Scientist: The target is a Roadblock/LAMTOR2 domain-containing protein from Trypanosomatidae: MAVAGTGGADIEELVKRITNHRGVRGFLIINSEGIPIRHSFTEASRELAVQYAALFQSLAIKAKSVVQEMDGSNELQFMRLRSKKNEIIVAPDNKYVLIVIQEPLDYCSDKDETEVSNQIQGA

The starting nanobody is: QVQLQESGGGLVQAGGSLRLSCAASGITISDYDVAWYRQTPGKQRERIAIIFLPGGINYVDSVKGRFTISRDDAKNTMYLQMNSLIPEDTAVYYCNLDYSTKGVRGNFWGRGTQVTVSS

Colleague: Every structure here is modelled, so each binding effect is predicted rather than measured.

Scientist: Numbering each chain sequentially, do p.Phe52Ile, p.Gly55Asp and p.Gly56Arg in CDR2 make the binder stick better?

Colleague: No, predicted binding is far worse. Originally, Phe52 rests against target Arg25 and Glu103, Gly55 grazes the surface, and Gly56 forms a backbone hydrogen bond with target Arg25. The mutant has no reliable pose, and no single mutation can be blamed.

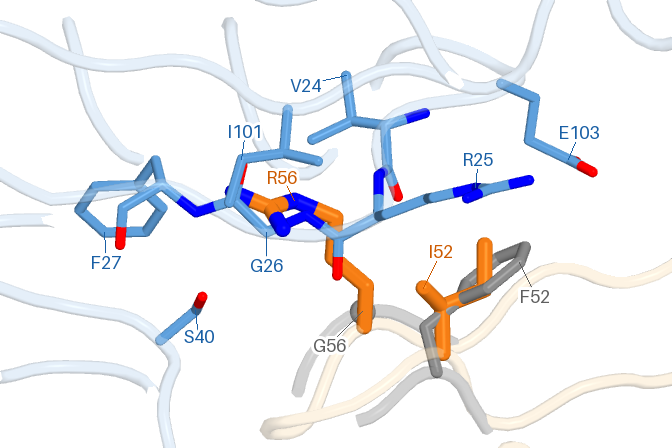
Mutations p.Gly56Arg and p.Phe52Ile are shown near target Arg25 and Glu103, with old side chains gray, new ones orange and target residues blue. Only one of the repeated predictions is pictured each time, with dashes for its possible hydrogen bonds; some don't hold up in repeat predictions, and the text doesn't count them.

Scientist: What verdict would you give p.Phe52Ser, p.Leu53Pro and p.Pro54Asn?

Colleague: Unfavourable; predicted binding falls sharply. Leu53's backbone normally hydrogen-bonds to target Ser45, while Pro54 sits against target Arg25, Phe41 and Ile101. Losing nonpolar surface and moving the proline may disrupt this, though the mutant's placement is uncertain.

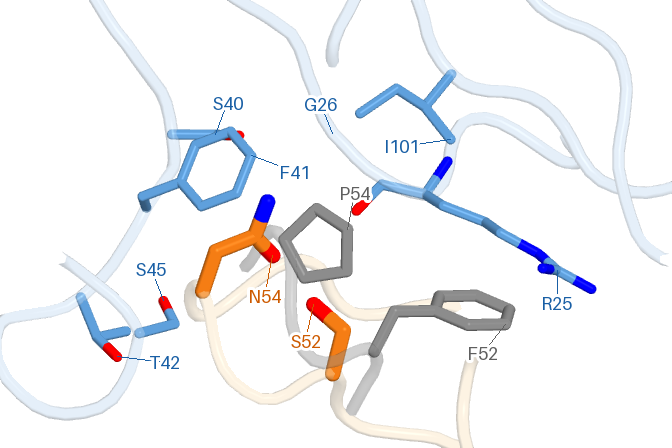
Mutations p.Pro54Asn and p.Phe52Ser appear with target Arg25, Phe41 and Ile101.

Scientist: If the binder carried only p.Phe52Leu, would binding get stronger?

Colleague: No, it is expected to weaken greatly, with no dependable pose. Leucine is still hydrophobic, so the flat aromatic ring probably matters against target Arg25.

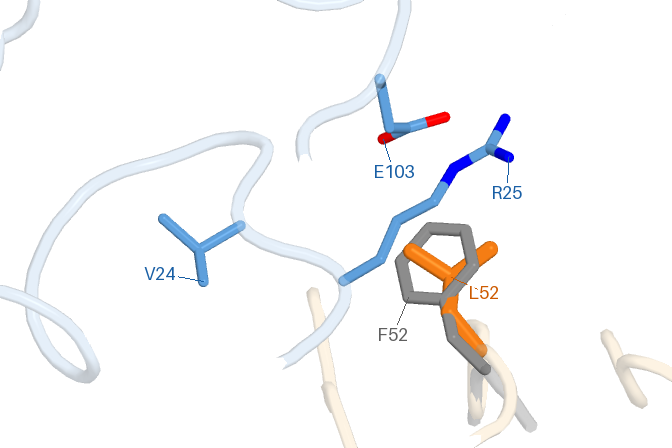
Target Val24, Arg25 and Glu103 surround p.Phe52Leu.

Scientist: Do p.Phe52His, p.Pro54Asn and p.Gly56Gln improve the grip?

Colleague: No, modelled binding is much poorer, and the pose is unresolved. Histidine keeps a ring, but two packing residues become more polar and the hydrogen-bonded glycine gains a side chain. Any of these could hurt.

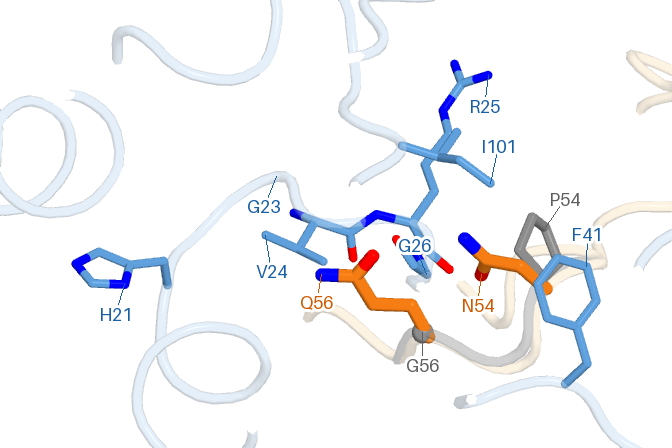
Mutations p.Pro54Asn and p.Gly56Gln are drawn beside target Arg25 and Phe41.

Scientist: How would you judge p.Asn58Tyr in CDR2?

Colleague: Unfavourable; computed binding drops steeply. Asn58 only brushes target His21, Gly23, Val24 and Glu103, so lost contacts hardly explain it. Tyrosine may be too bulky, but there is no trustworthy pose to check.

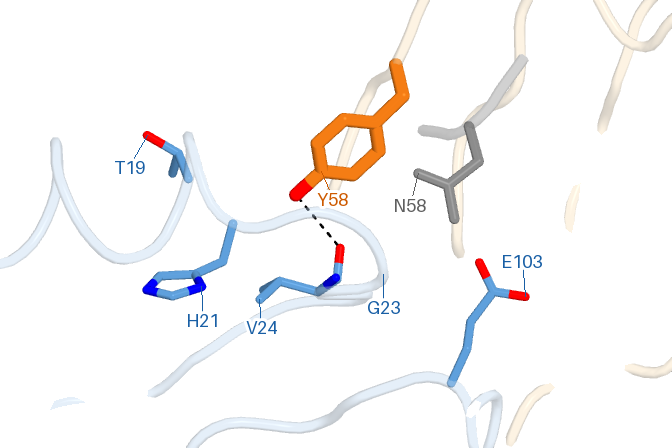
Mutation p.Asn58Tyr appears with target His21, Gly23 and Val24.

Scientist: Would p.Thr101Glu in CDR3 strengthen binding?

Colleague: Yes, it is predicted to get stronger, and this becomes the current lead. Threonine merely grazes target Leu48. In a shifted pose, glutamate forms a salt bridge with target Arg25, lies against target Leu48 and Tyr52, and hydrogen-bonds to that tyrosine. Its reach and negative charge plausibly help.

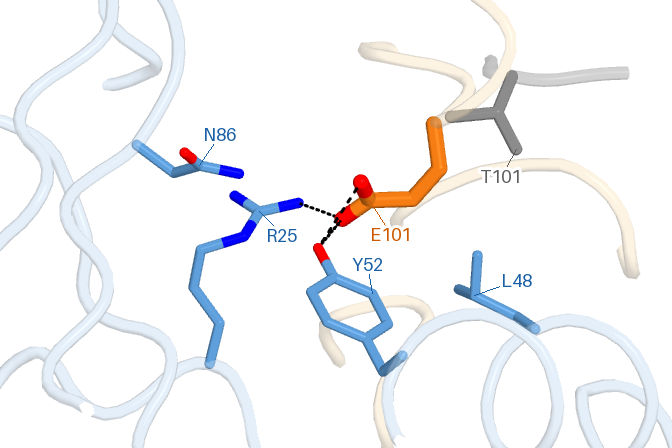
Mutation p.Thr101Glu is shown with target Arg25, Leu48 and Tyr52.

Scientist: Do p.Pro54Met in CDR2, plus p.Lys102Gln and p.Arg105Asp in CDR3, make that lead stick better?

Colleague: Yes, predicted binding improves, and all three carry forward. Methionine keeps proline's packing partners and also reaches target Leu48 and Tyr52, apparently covering more of a hydrophobic patch. The pose shifts, and binder Leu53 trades contact with target Leu48 for a backbone hydrogen bond to target Thr42. Gln102 has no stable contact, and Asp105 just brushes target Lys85.

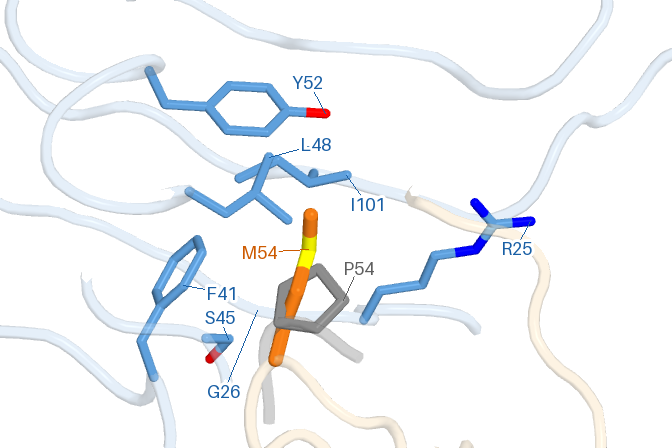
Target Phe41, Leu48, Tyr52 and Ile101 frame p.Pro54Met.

Scientist: What is your verdict on p.Glu101Asp?

Colleague: Neutral; predicted binding is about flat, so Glu101 stays. In the current lead, that glutamate now touches the target only lightly. The shorter aspartate makes a salt bridge with target Arg25, contacts target Lys85 and hydrogen-bonds to target Asn86. These contacts leave the lack of gain unexplained.

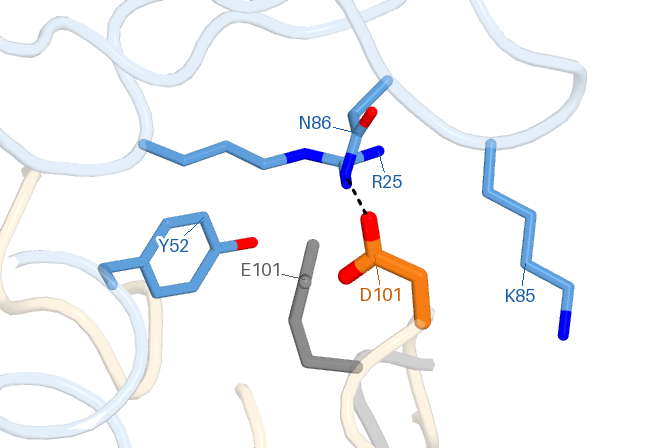
Mutation p.Glu101Asp appears beside target Arg25, Lys85 and Asn86.

Scientist: If the current lead carried p.Phe52Leu, would it bind more strongly?

Colleague: No, modelled binding weakens drastically again, with no settled pose. The ring now lies against target Val24, Arg25 and Glu103, and gains elsewhere apparently cannot cover its loss.

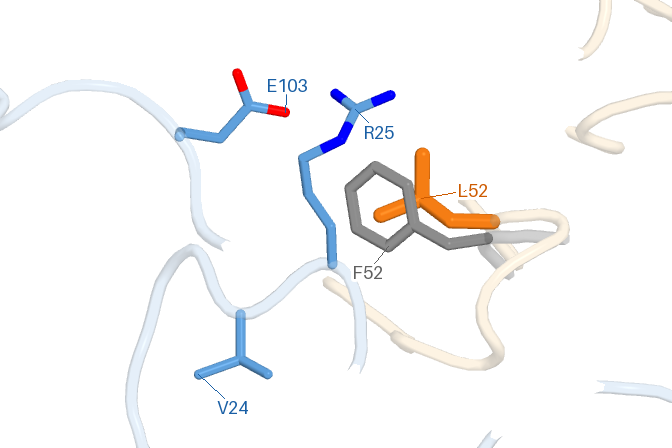
Mutation p.Phe52Leu is drawn with target Val24, Arg25 and Glu103.

Scientist: Do p.Gly55Ile, p.Gly56Ala and p.Asn58Gly help it stick?

Colleague: No, predicted binding is far worse, and the placement is unreliable. In the lead, Asn58 hydrogen-bonds to the backbone of target Gly23 and Val24. Glycine removes that side chain, while added bulk at binder positions 55 and 56 may disturb the backbone pairing with target Arg25.

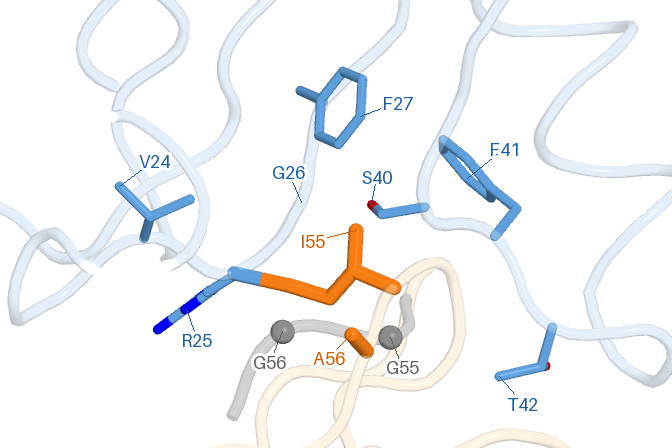
Mutations p.Gly55Ile and p.Gly56Ala appear near target Arg25, Ser40 and Thr42.

Scientist: How do you rate p.Ser30Arg in CDR1 with p.Phe52Leu and p.Gly56Pro?

Colleague: Unfavourable; computed binding plunges, leaving no credible pose. Ser30 only skims target Ala44. The leucine alone could explain the loss, though proline also restricts the backbone and removes its amide hydrogen where Gly56 pairs with target Arg25.

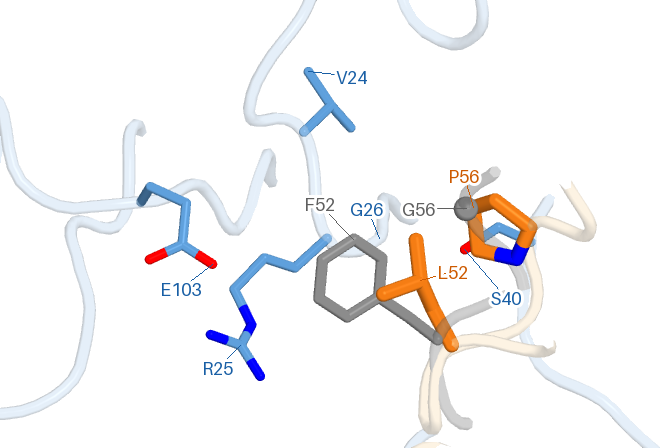
Target Val24, Arg25 and Glu103 accompany p.Gly56Pro and p.Phe52Leu.

Scientist: Would the reversion p.Met54Pro strengthen binding?

Colleague: No, it is predicted to weaken, so methionine stays. Proline keeps the backbone hydrogen bonds to target Ser40 and Phe41 but loses target Leu48 and Tyr52. As the pose shifts, binder Leu53 loses its bond to target Thr42, and binder Tyr99 meets target Lys85. This isolates a benefit of methionine, probably its longer nonpolar reach.

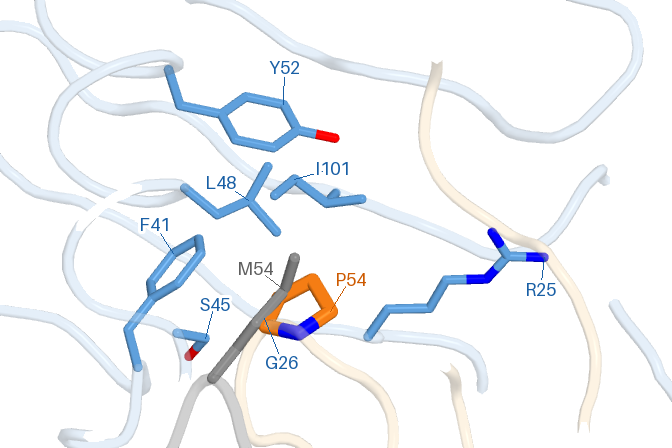
Mutation p.Met54Pro is shown among target Phe41, Leu48 and Tyr52.

Scientist: Do p.Phe52Arg, p.Leu53Lys and p.Asn58Arg tighten the hold?

Colleague: No, modelled binding is much worse, without a clear pose. The aromatic ring and asparagine's hydrogen-bonding amide are gone, and three new positive charges may be repelled around target Arg22 and Arg25.

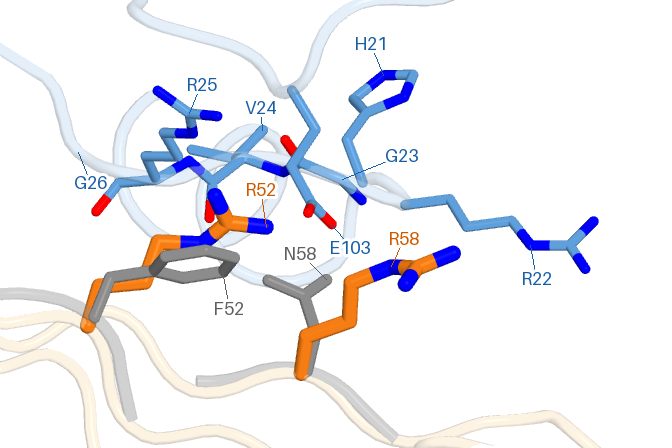
Mutations p.Asn58Arg and p.Phe52Arg appear with target Arg22, Arg25 and Glu103.

Scientist: What verdict goes to p.Leu53Phe in CDR2 with p.Ser100Trp and p.Gly106Ser in CDR3?

Colleague: Favourable; predicted binding goes up, making this the current lead. Phe53 keeps leucine's contacts with target Ser45 and adds packing against target Ala44 and Leu48, though the bond to target Thr42 goes. Trp100 also reaches Leu48, whereas serine had no lasting contact. Binder position 106 stays unengaged, and Gln102 gains a backbone hydrogen bond to target Lys85. The rings plausibly bury more hydrophobic surface, but neither is tested alone.

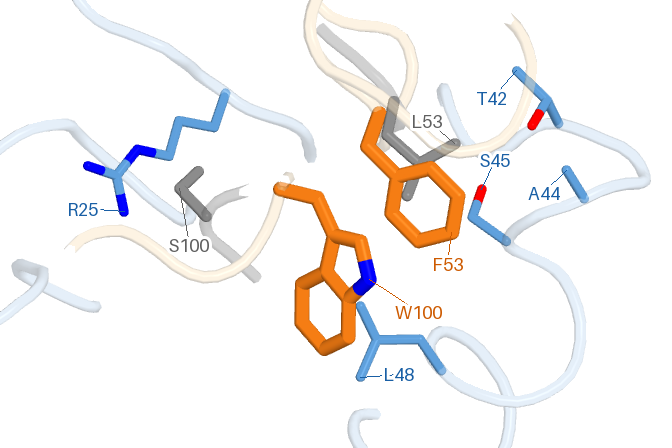
Mutations p.Leu53Phe and p.Ser100Trp are drawn with target Ala44, Ser45 and Leu48.

Scientist: With p.Phe53Asn, p.Met54Trp and p.Gly55His, would binding get stronger?

Colleague: No, it is expected to weaken severely, and the pose is uncertain. Asparagine removes the ring lying on target Leu48, while tryptophan and histidine may crowd the loop where Met54 bonds to target Ser40 and Phe41.

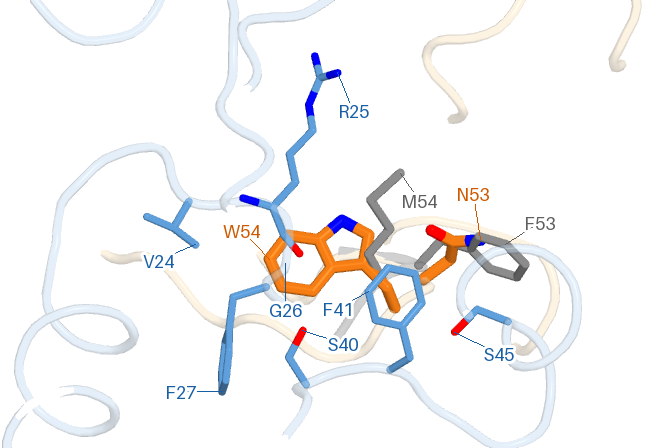
Mutations p.Met54Trp and p.Phe53Asn appear beside target Ser40, Phe41 and Ser45.

Scientist: Do p.Phe52Leu, p.Gly55Ala and p.Asn58Ile make it stick better?

Colleague: No, predicted binding is far worse, with no convincing pose. Isoleucine's side chain cannot reproduce Asn58's hydrogen bonds to the backbone of target His21, Gly23 and Val24. However, the leucine is already damaging alone, so the other mutations' effects remain unknown.

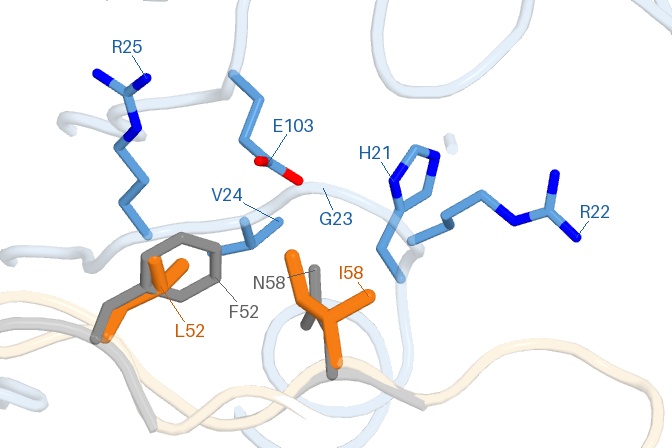
Target His21, Gly23, Val24 and Arg25 are shown with p.Asn58Ile and p.Phe52Leu.

Scientist: Which design is best overall?

Colleague: The current lead, carrying p.Leu53Phe, p.Pro54Met, p.Ser100Trp, p.Thr101Glu, p.Lys102Gln, p.Arg105Asp and p.Gly106Ser. Its interface is confidently modelled, and it is predicted to bind far better than the start: QVQLQESGGGLVQAGGSLRLSCAASGITISDYDVAWYRQTPGKQRERIAIIFFMGGINYVDSVKGRFTISRDDAKNTMYLQMNSLIPEDTAVYYCNLDYWEQGVDSNFWGRGTQVTVSS

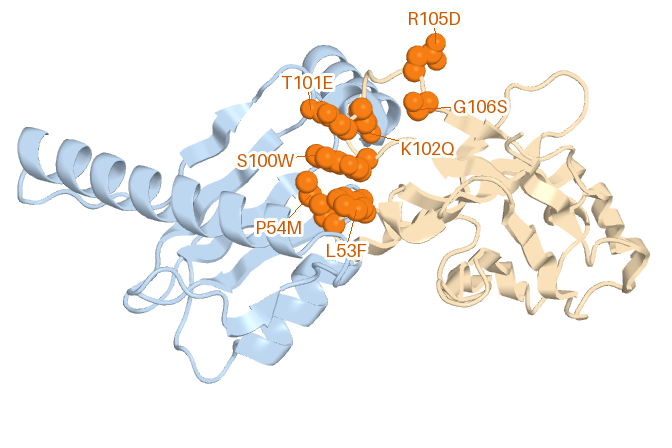
The whole complex shows the target in pale blue and the binder in pale orange, with side chains that differ from the start as orange spheres.

Scientist: What does this target want from a binder?

Colleague: The predictions favour an interface built on CDR2: phenylalanine at 52 against target Arg25, flexible, nonpolar methionine at 54 reaching target Leu48 and Tyr52, glycine at 56 for backbone pairing, and a small amide at 58 for hydrogen bonds. Framework Arg47 keeps a salt bridge with target Glu103. Aromatics at binder positions 53 and 100 are favoured as part of a combination, and either acidic residue suits 101, although Glu101 is not a main contact in the final model.

They argue against leucine at 52, tyrosine at 58 and a return to proline at 54. Every mutant replacing Gly55 or Gly56 also fares badly, always alongside other mutations, so keeping both is the cautious choice.